# A Nanobody Against a Regulator of Nucleoside Diphosphate Kinase

The surface covered by this nanobody spanned strands, loops and short helices of a Verrucomicrobiota regulator of nucleoside diphosphate kinase. It included a hydrophobic patch of tryptophan, methionine and leucine, an acidic stretch, and a helix bearing charges of both signs.

Target sequence: MNTIQVTQNDYNTLMELLARNPGETNDEKTRQGALLSELLRADILPEAEIAPDVITLRRRARLVELESGDVLDYTLVLPQEADVSEGRISILAPLGTAMLGFRRGDVFEWTMPGGTMKLKVENVLRG

Starting nanobody: QVQLQESGGGLVQPGGSLRLSCAASGTSFLSFFMGWYRQAPGKERELVASITRSGRATYAESVEGRFTISRDNVKNTLYLQMNSLKPEDTAMYYCRDFVTDSWGQGTQVTVSS

Computed backbone of the complex, before any changes:
């Protein structure tokens, strides 16, 4: 898994978010536990030092599903800001959690109970 | 927000069929990875079937051969065709968007004679 890069403020916000949102289903609990583990190992950096091509909070990621060529274009946001019709997905959503920390050019596998997909990070833009 | 609304549940005799629908409301659309879950009284929600935008589907062993998941990307609607229904298929059935972790309110399916 790639190392998450966040500011101190975002780290604090995400830690508080995880404390308030313990998850209701086994799937949610597992995903949130994995996110917590990655946050505990995160690089906490000033905004200017966060790599410009890394997926992190408030950045827009363009992903390509390798099998189909489908393009997925999402900005990673806090749960209360989520609106998929505007291209915003929650950092606690399955894809949101899965893509966090990857960089432009990375290919990662996203595994859900229904299957595994290969996604390539085509681009990352500041939000 | 994505809002998902299931329909098509009801009471049916063993061996019967039902077709469930799940529509995204407003300007929302089905994501590239969708699924159907069910929850019987006293049990955990379980995955019944999943489908990608390209049509690649998976099924729980208990329903394989009897249920068919499909999607209409033009109408933005997810379907679950349920044939050869059994009393053990009785449950609340939920539509799930795996990308956003959005759930519908559920539609009840009851299989009894």

All structures and effects described here came from computation, and none was measured in the laboratory. Residues are numbered sequentially along each chain, without an antibody numbering scheme. Every mutation was in the binder, and each variant was built on and compared with the best design so far, called the incumbent.

## The CDR loops and the hydrophobic surface

The first variant combined F29Y in CDR1 with T100I in CDR3, and it was expected to be a stronger binder than the start. Where F29 had made no lasting contact, Y29 lay against target V84 and S85. I100 kept the threonine's contact with target V84 and added A93, nonpolar neighbours that suit isoleucine. Binder V99 gained a backbone hydrogen bond to target L95, while binder S50 lost its hydrogen bond to target G114 and binder R96 its salt bridge to target D27. Both mutations were carried forward, though neither could take sole credit.

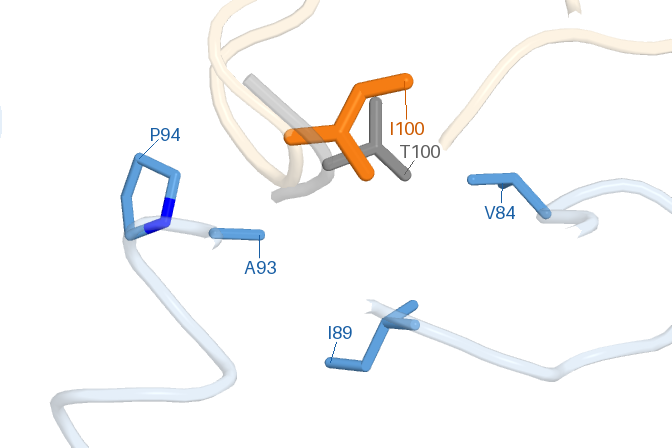
T100I beside target V84, I89, A93 and P94, with the old side chain gray, the new one orange and target residues blue. These views use one predicted model apiece and draw its polar contacts as dashes; the text goes by what most predictions agree on, which may be fewer bonds.

For F32S in CDR1 with V99T in CDR3, the predicted effect was strongly negative. The variant could not be placed reliably on the target. In the incumbent, F32 had covered target E65, D70, L72 and M117, and V99 had rested against target Y74 and L95. Putting hydroxyl groups at both sites probably weakened the hydrophobic centre of the interface.

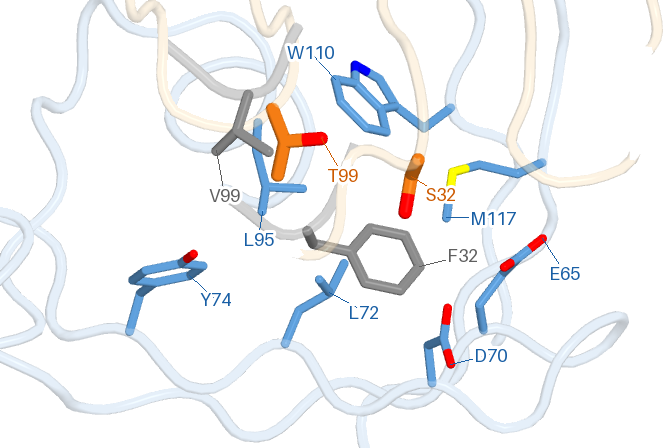
V99T and F32S among target L72, Y74, L95, W110 and M117.

T27H in CDR1 with R53M in CDR2 was expected to give a weaker binder. Either residue at binder position 27 only grazed target S85. R53 had donated a hydrogen bond to the backbone of target V71, whereas methionine, whose side chain has no donor, merely brushed target D70. That loss was the likelier cause, and a new hydrogen bond from binder T58 to target G114 did not make up for it.

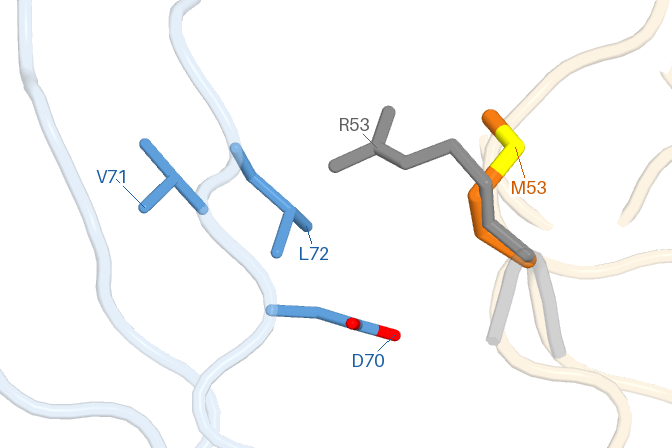
R53M near target D70, V71 and L72.

The single mutation Y29V had a negative predicted effect. Valine touched target V84 and S85 just as tyrosine had, so the contacts did not explain the result. The larger ring may simply have covered them more fully.

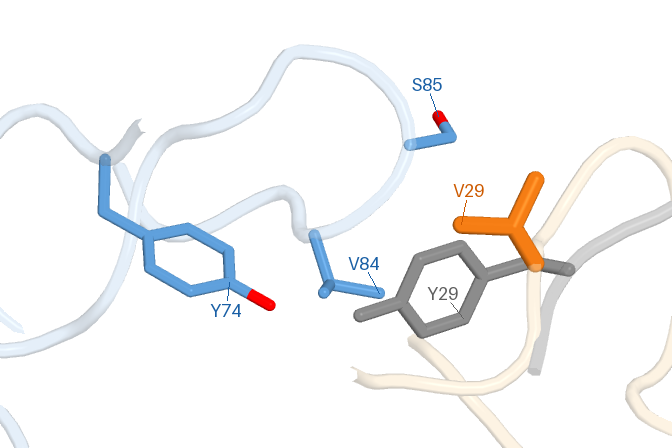
Y29V near target Y74, V84 and S85.

A weaker binder was also expected from F32S paired with F98L in CDR3. Of the target residues beneath F32, serine reached only L72, and L98 kept target M112 but lost P113. Binder T52 and T58 gained hydrogen bonds to target D70 and G114, respectively, but these apparently could not replace the surface buried by the aromatic rings.

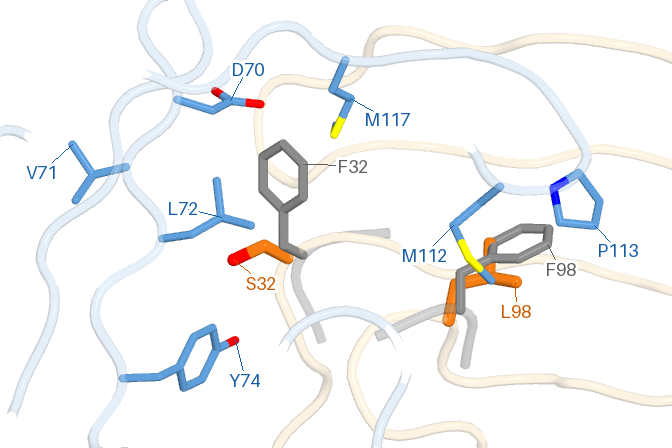
F32S and F98L with target D70, L72, M112, P113 and M117.

## CDR3 and the charged helix

F32G with D101I was expected to bind far more weakly, and no dependable binding mode emerged. Glycine removed the ring at position 32 altogether. In CDR3, D101 had formed a salt bridge with target R31 and leaned on target P94, and isoleucine put a branched hydrocarbon at this charged site. Either mutation could have been responsible.

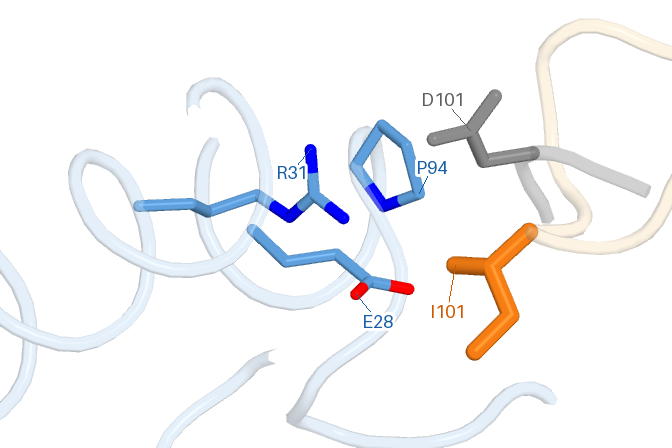
D101I, overlaid on the incumbent's pose, near target E28, R31 and P94.

The predicted effect of R96K with D101Q, both in CDR3, was strongly negative, and the nanobody's position became uncertain. R96 had made only glancing contact with target D27, M112 and P113, and lysine preserved its charge. Suspicion therefore fell more on glutamine, which was both neutral and longer than the aspartate beside target R31.

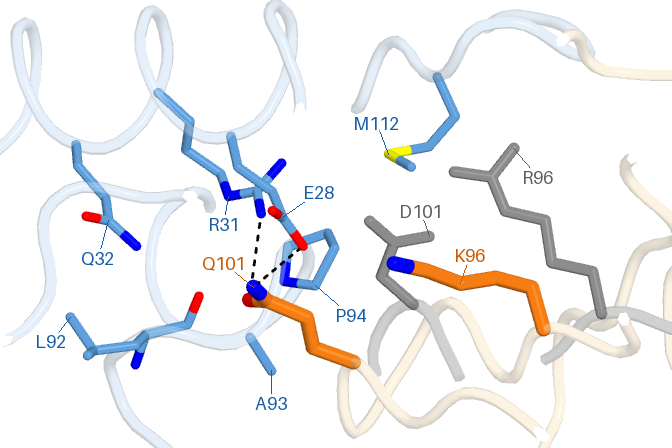
D101Q and R96K with target E28, R31, P94 and M112.

I100L with D101L was likewise expected to be a much weaker binder, with no trustworthy model of the complex. The first mutation shifted the branch of the side chain touching target V84 and A93. The second placed a bulkier, nonpolar group beside target R31 and P94. Their contributions could not be separated.

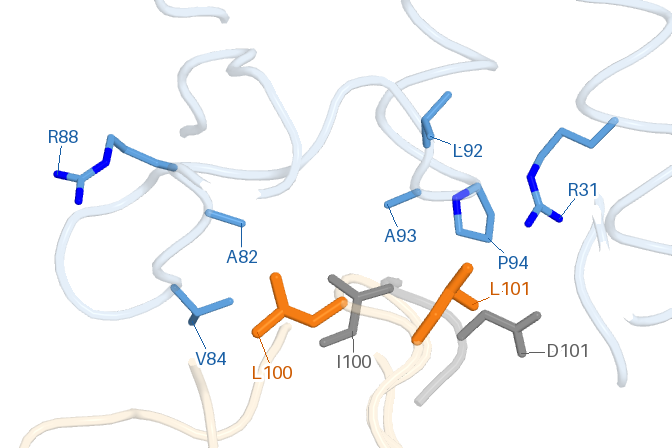
D101L and I100L near target R31, V84, A93 and P94.

## The acidic stretch and the CDR1 contacts

S54Y, alone in CDR2, had a large negative predicted effect. A backbone hydrogen bond from S54 to target D70 gave way to packing of the tyrosine against that residue. Binder R56 lost its salt bridge and packing with target E67, and binder V99 lost its backbone bond to target L95, although binder F32 gained one to target Y74. Such scattered changes suggested that the bulky ring had shifted the nanobody's seating.

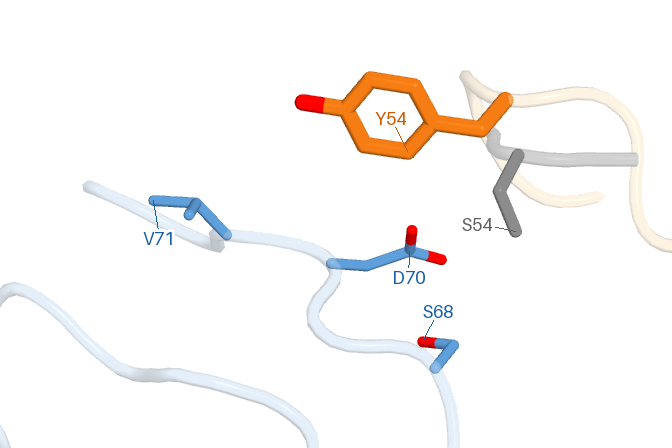
S54Y beside target S68, D70 and V71.

With Y29G, the nanobody was expected to be a weaker binder. Glycine gave up the contacts with target V84 and S85 and may also have loosened CDR1. Together with Y29V, this suggested that the tyrosine was useful in its own right.

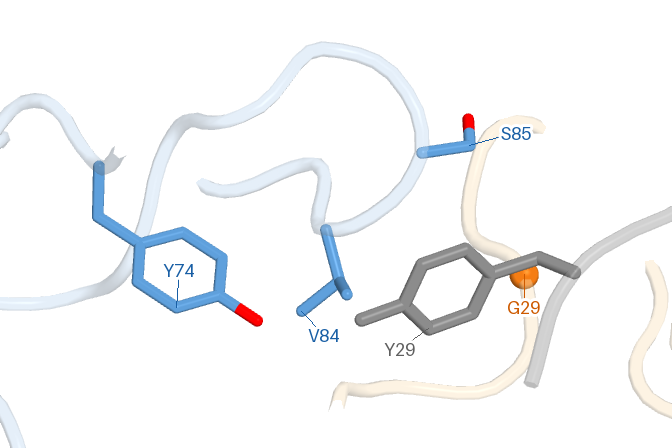
Y29G near target Y74, V84 and S85.

## The methionine patch and the base of CDR3

The predicted effect of F33Y in CDR1 with F98Q in CDR3 was positive. Y33 stayed against target W110, M112 and M117 but no longer touched G114. Q98 kept target M112 and released P113, which binder framework residue Y37 now contacted. The more polar side chains may have suited the partly exposed edge of this patch, although the contacts did not identify which mutation helped. Both entered the new incumbent.

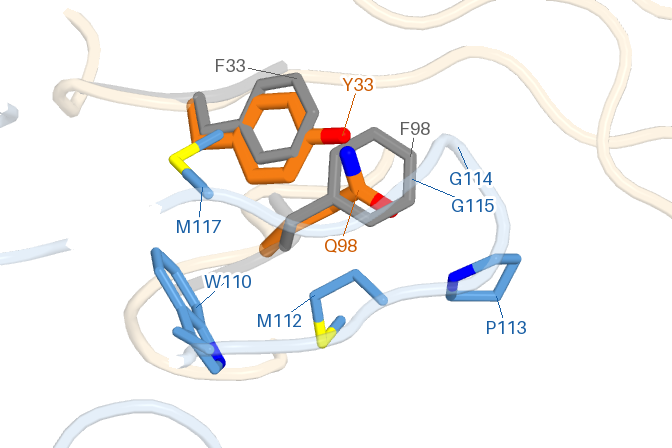
F33Y and F98Q with target W110, M112, P113, G114 and M117.

D101Y by itself was expected to make a far weaker binder, and the complex could not be modelled with confidence. The aspartate had paired with target R31 and touched P94, while also lying close to the like charge of target E28. Tyrosine removed the charge and added a large ring, for which there may have been no room.

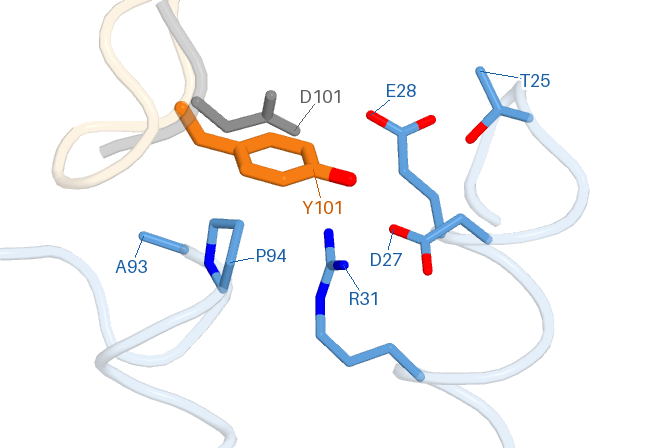
D101Y, overlaid on the incumbent's pose, among target D27, E28, R31 and P94.

For R96E with I100V, the predicted effect was negative. E96 lost the arginine's light contacts with target M112 and P113, and binder Y37 also left P113. V100 reached target V84, I89 and A93, where I100 in this incumbent had touched only V84. The charge reversal, in the neighbourhood of target D27, was thus the more plausible cause.

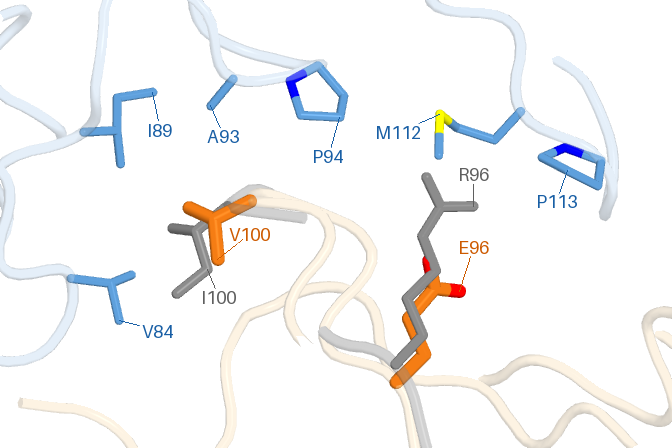
I100V and R96E with target V84, I89, A93, M112 and P113.

D101S was expected to yield a stronger binder, and it was carried forward. Serine retained contact with target P94 and shed both the salt bridge to target R31 and the repulsion from target E28. The salt bridge was therefore dispensable, perhaps because the repulsion had offset it. Since every variant with isoleucine, glutamine, leucine or tyrosine here had fared much worse, small size seemed to matter more than charge, though only tyrosine among those had been tested alone.

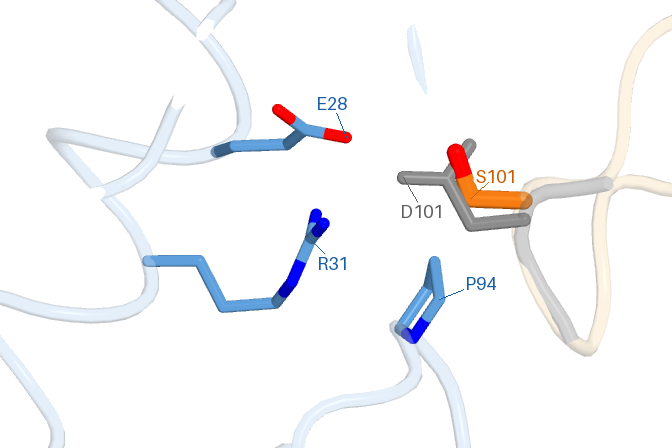
D101S beside target E28, R31 and P94.

The CDR1 pair F32R and Y33K had a strongly negative predicted effect, leaving no credible placement on the target. Between them, the original rings had covered target L72, W110, M112 and M117. Although target E65 and D70 bordered position 32, flexible charged chains were probably poor substitutes on so hydrophobic a surface.

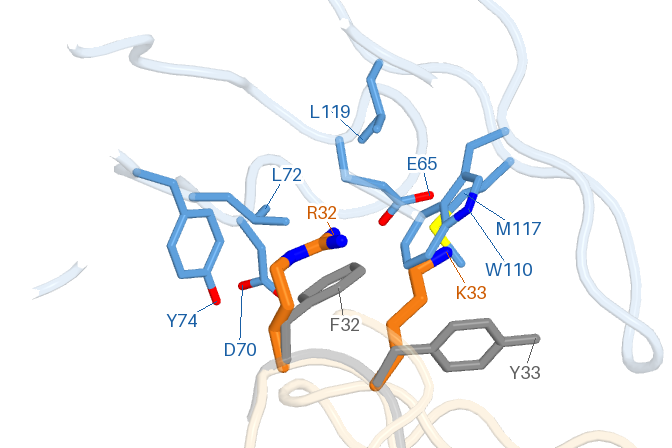
F32R and Y33K, overlaid on the incumbent's pose, near target E65, D70, L72, W110 and M117.

R56L in CDR2 with Q98V in CDR3 was expected to be a much weaker binder, again without a reliable docked structure. R56 had formed salt bridges with target E65 and E67, which leucine could not reproduce. Valine also shortened the side chain resting on target M112, so the damage could not be assigned to one site.

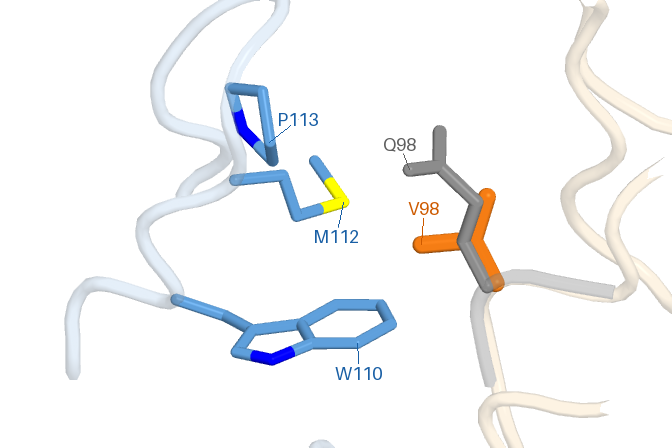
Q98V near target W110, M112 and P113.

## What the target asks of a binder

The best design carried F29Y, F33Y, F98Q, T100I and D101S. Its interface was modelled with confidence, and it was expected to be a far stronger binder than the start.

Final nanobody: QVQLQESGGGLVQPGGSLRLSCAASGTSYLSFYMGWYRQAPGKERELVASITRSGRATYAESVEGRFTISRDNVKNTLYLQMNSLKPEDTAMYYCRDQVISSWGQGTQVTVSS

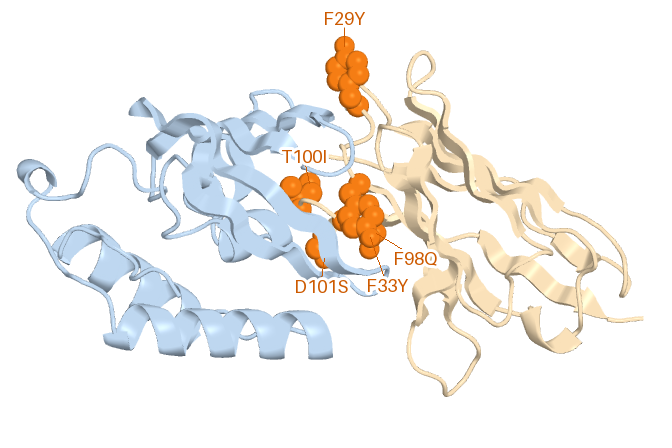
The final complex, with the target pale blue, the binder pale orange and the mutated side chains as orange spheres.

The predictions favored aromatic rings at binder positions 32 and 33, over target L72, W110, M112 and M117, with Q98 alongside on M112. They favored nonpolar side chains at binder positions 99 and 100, with V99 against target Y74 and L95, and I100 against target V84, I89 and A93. Tyrosine was preferred to smaller residues at binder position 29, although it made no steady contact in the final model.

Around this centre, the favored designs kept binder R56 beside target E65 and E67, binder R53 at the backbone of target V71, and binder R96, which ended up paired with target D27. Evidence for these arginines came only from double mutants. Binder positions 54 and 101 did best with a small serine. The predictions argued against bulk at those two sites, against shrinking or charging the rings over the hydrophobic patch, and against removing positive charge opposite the target's acidic residues.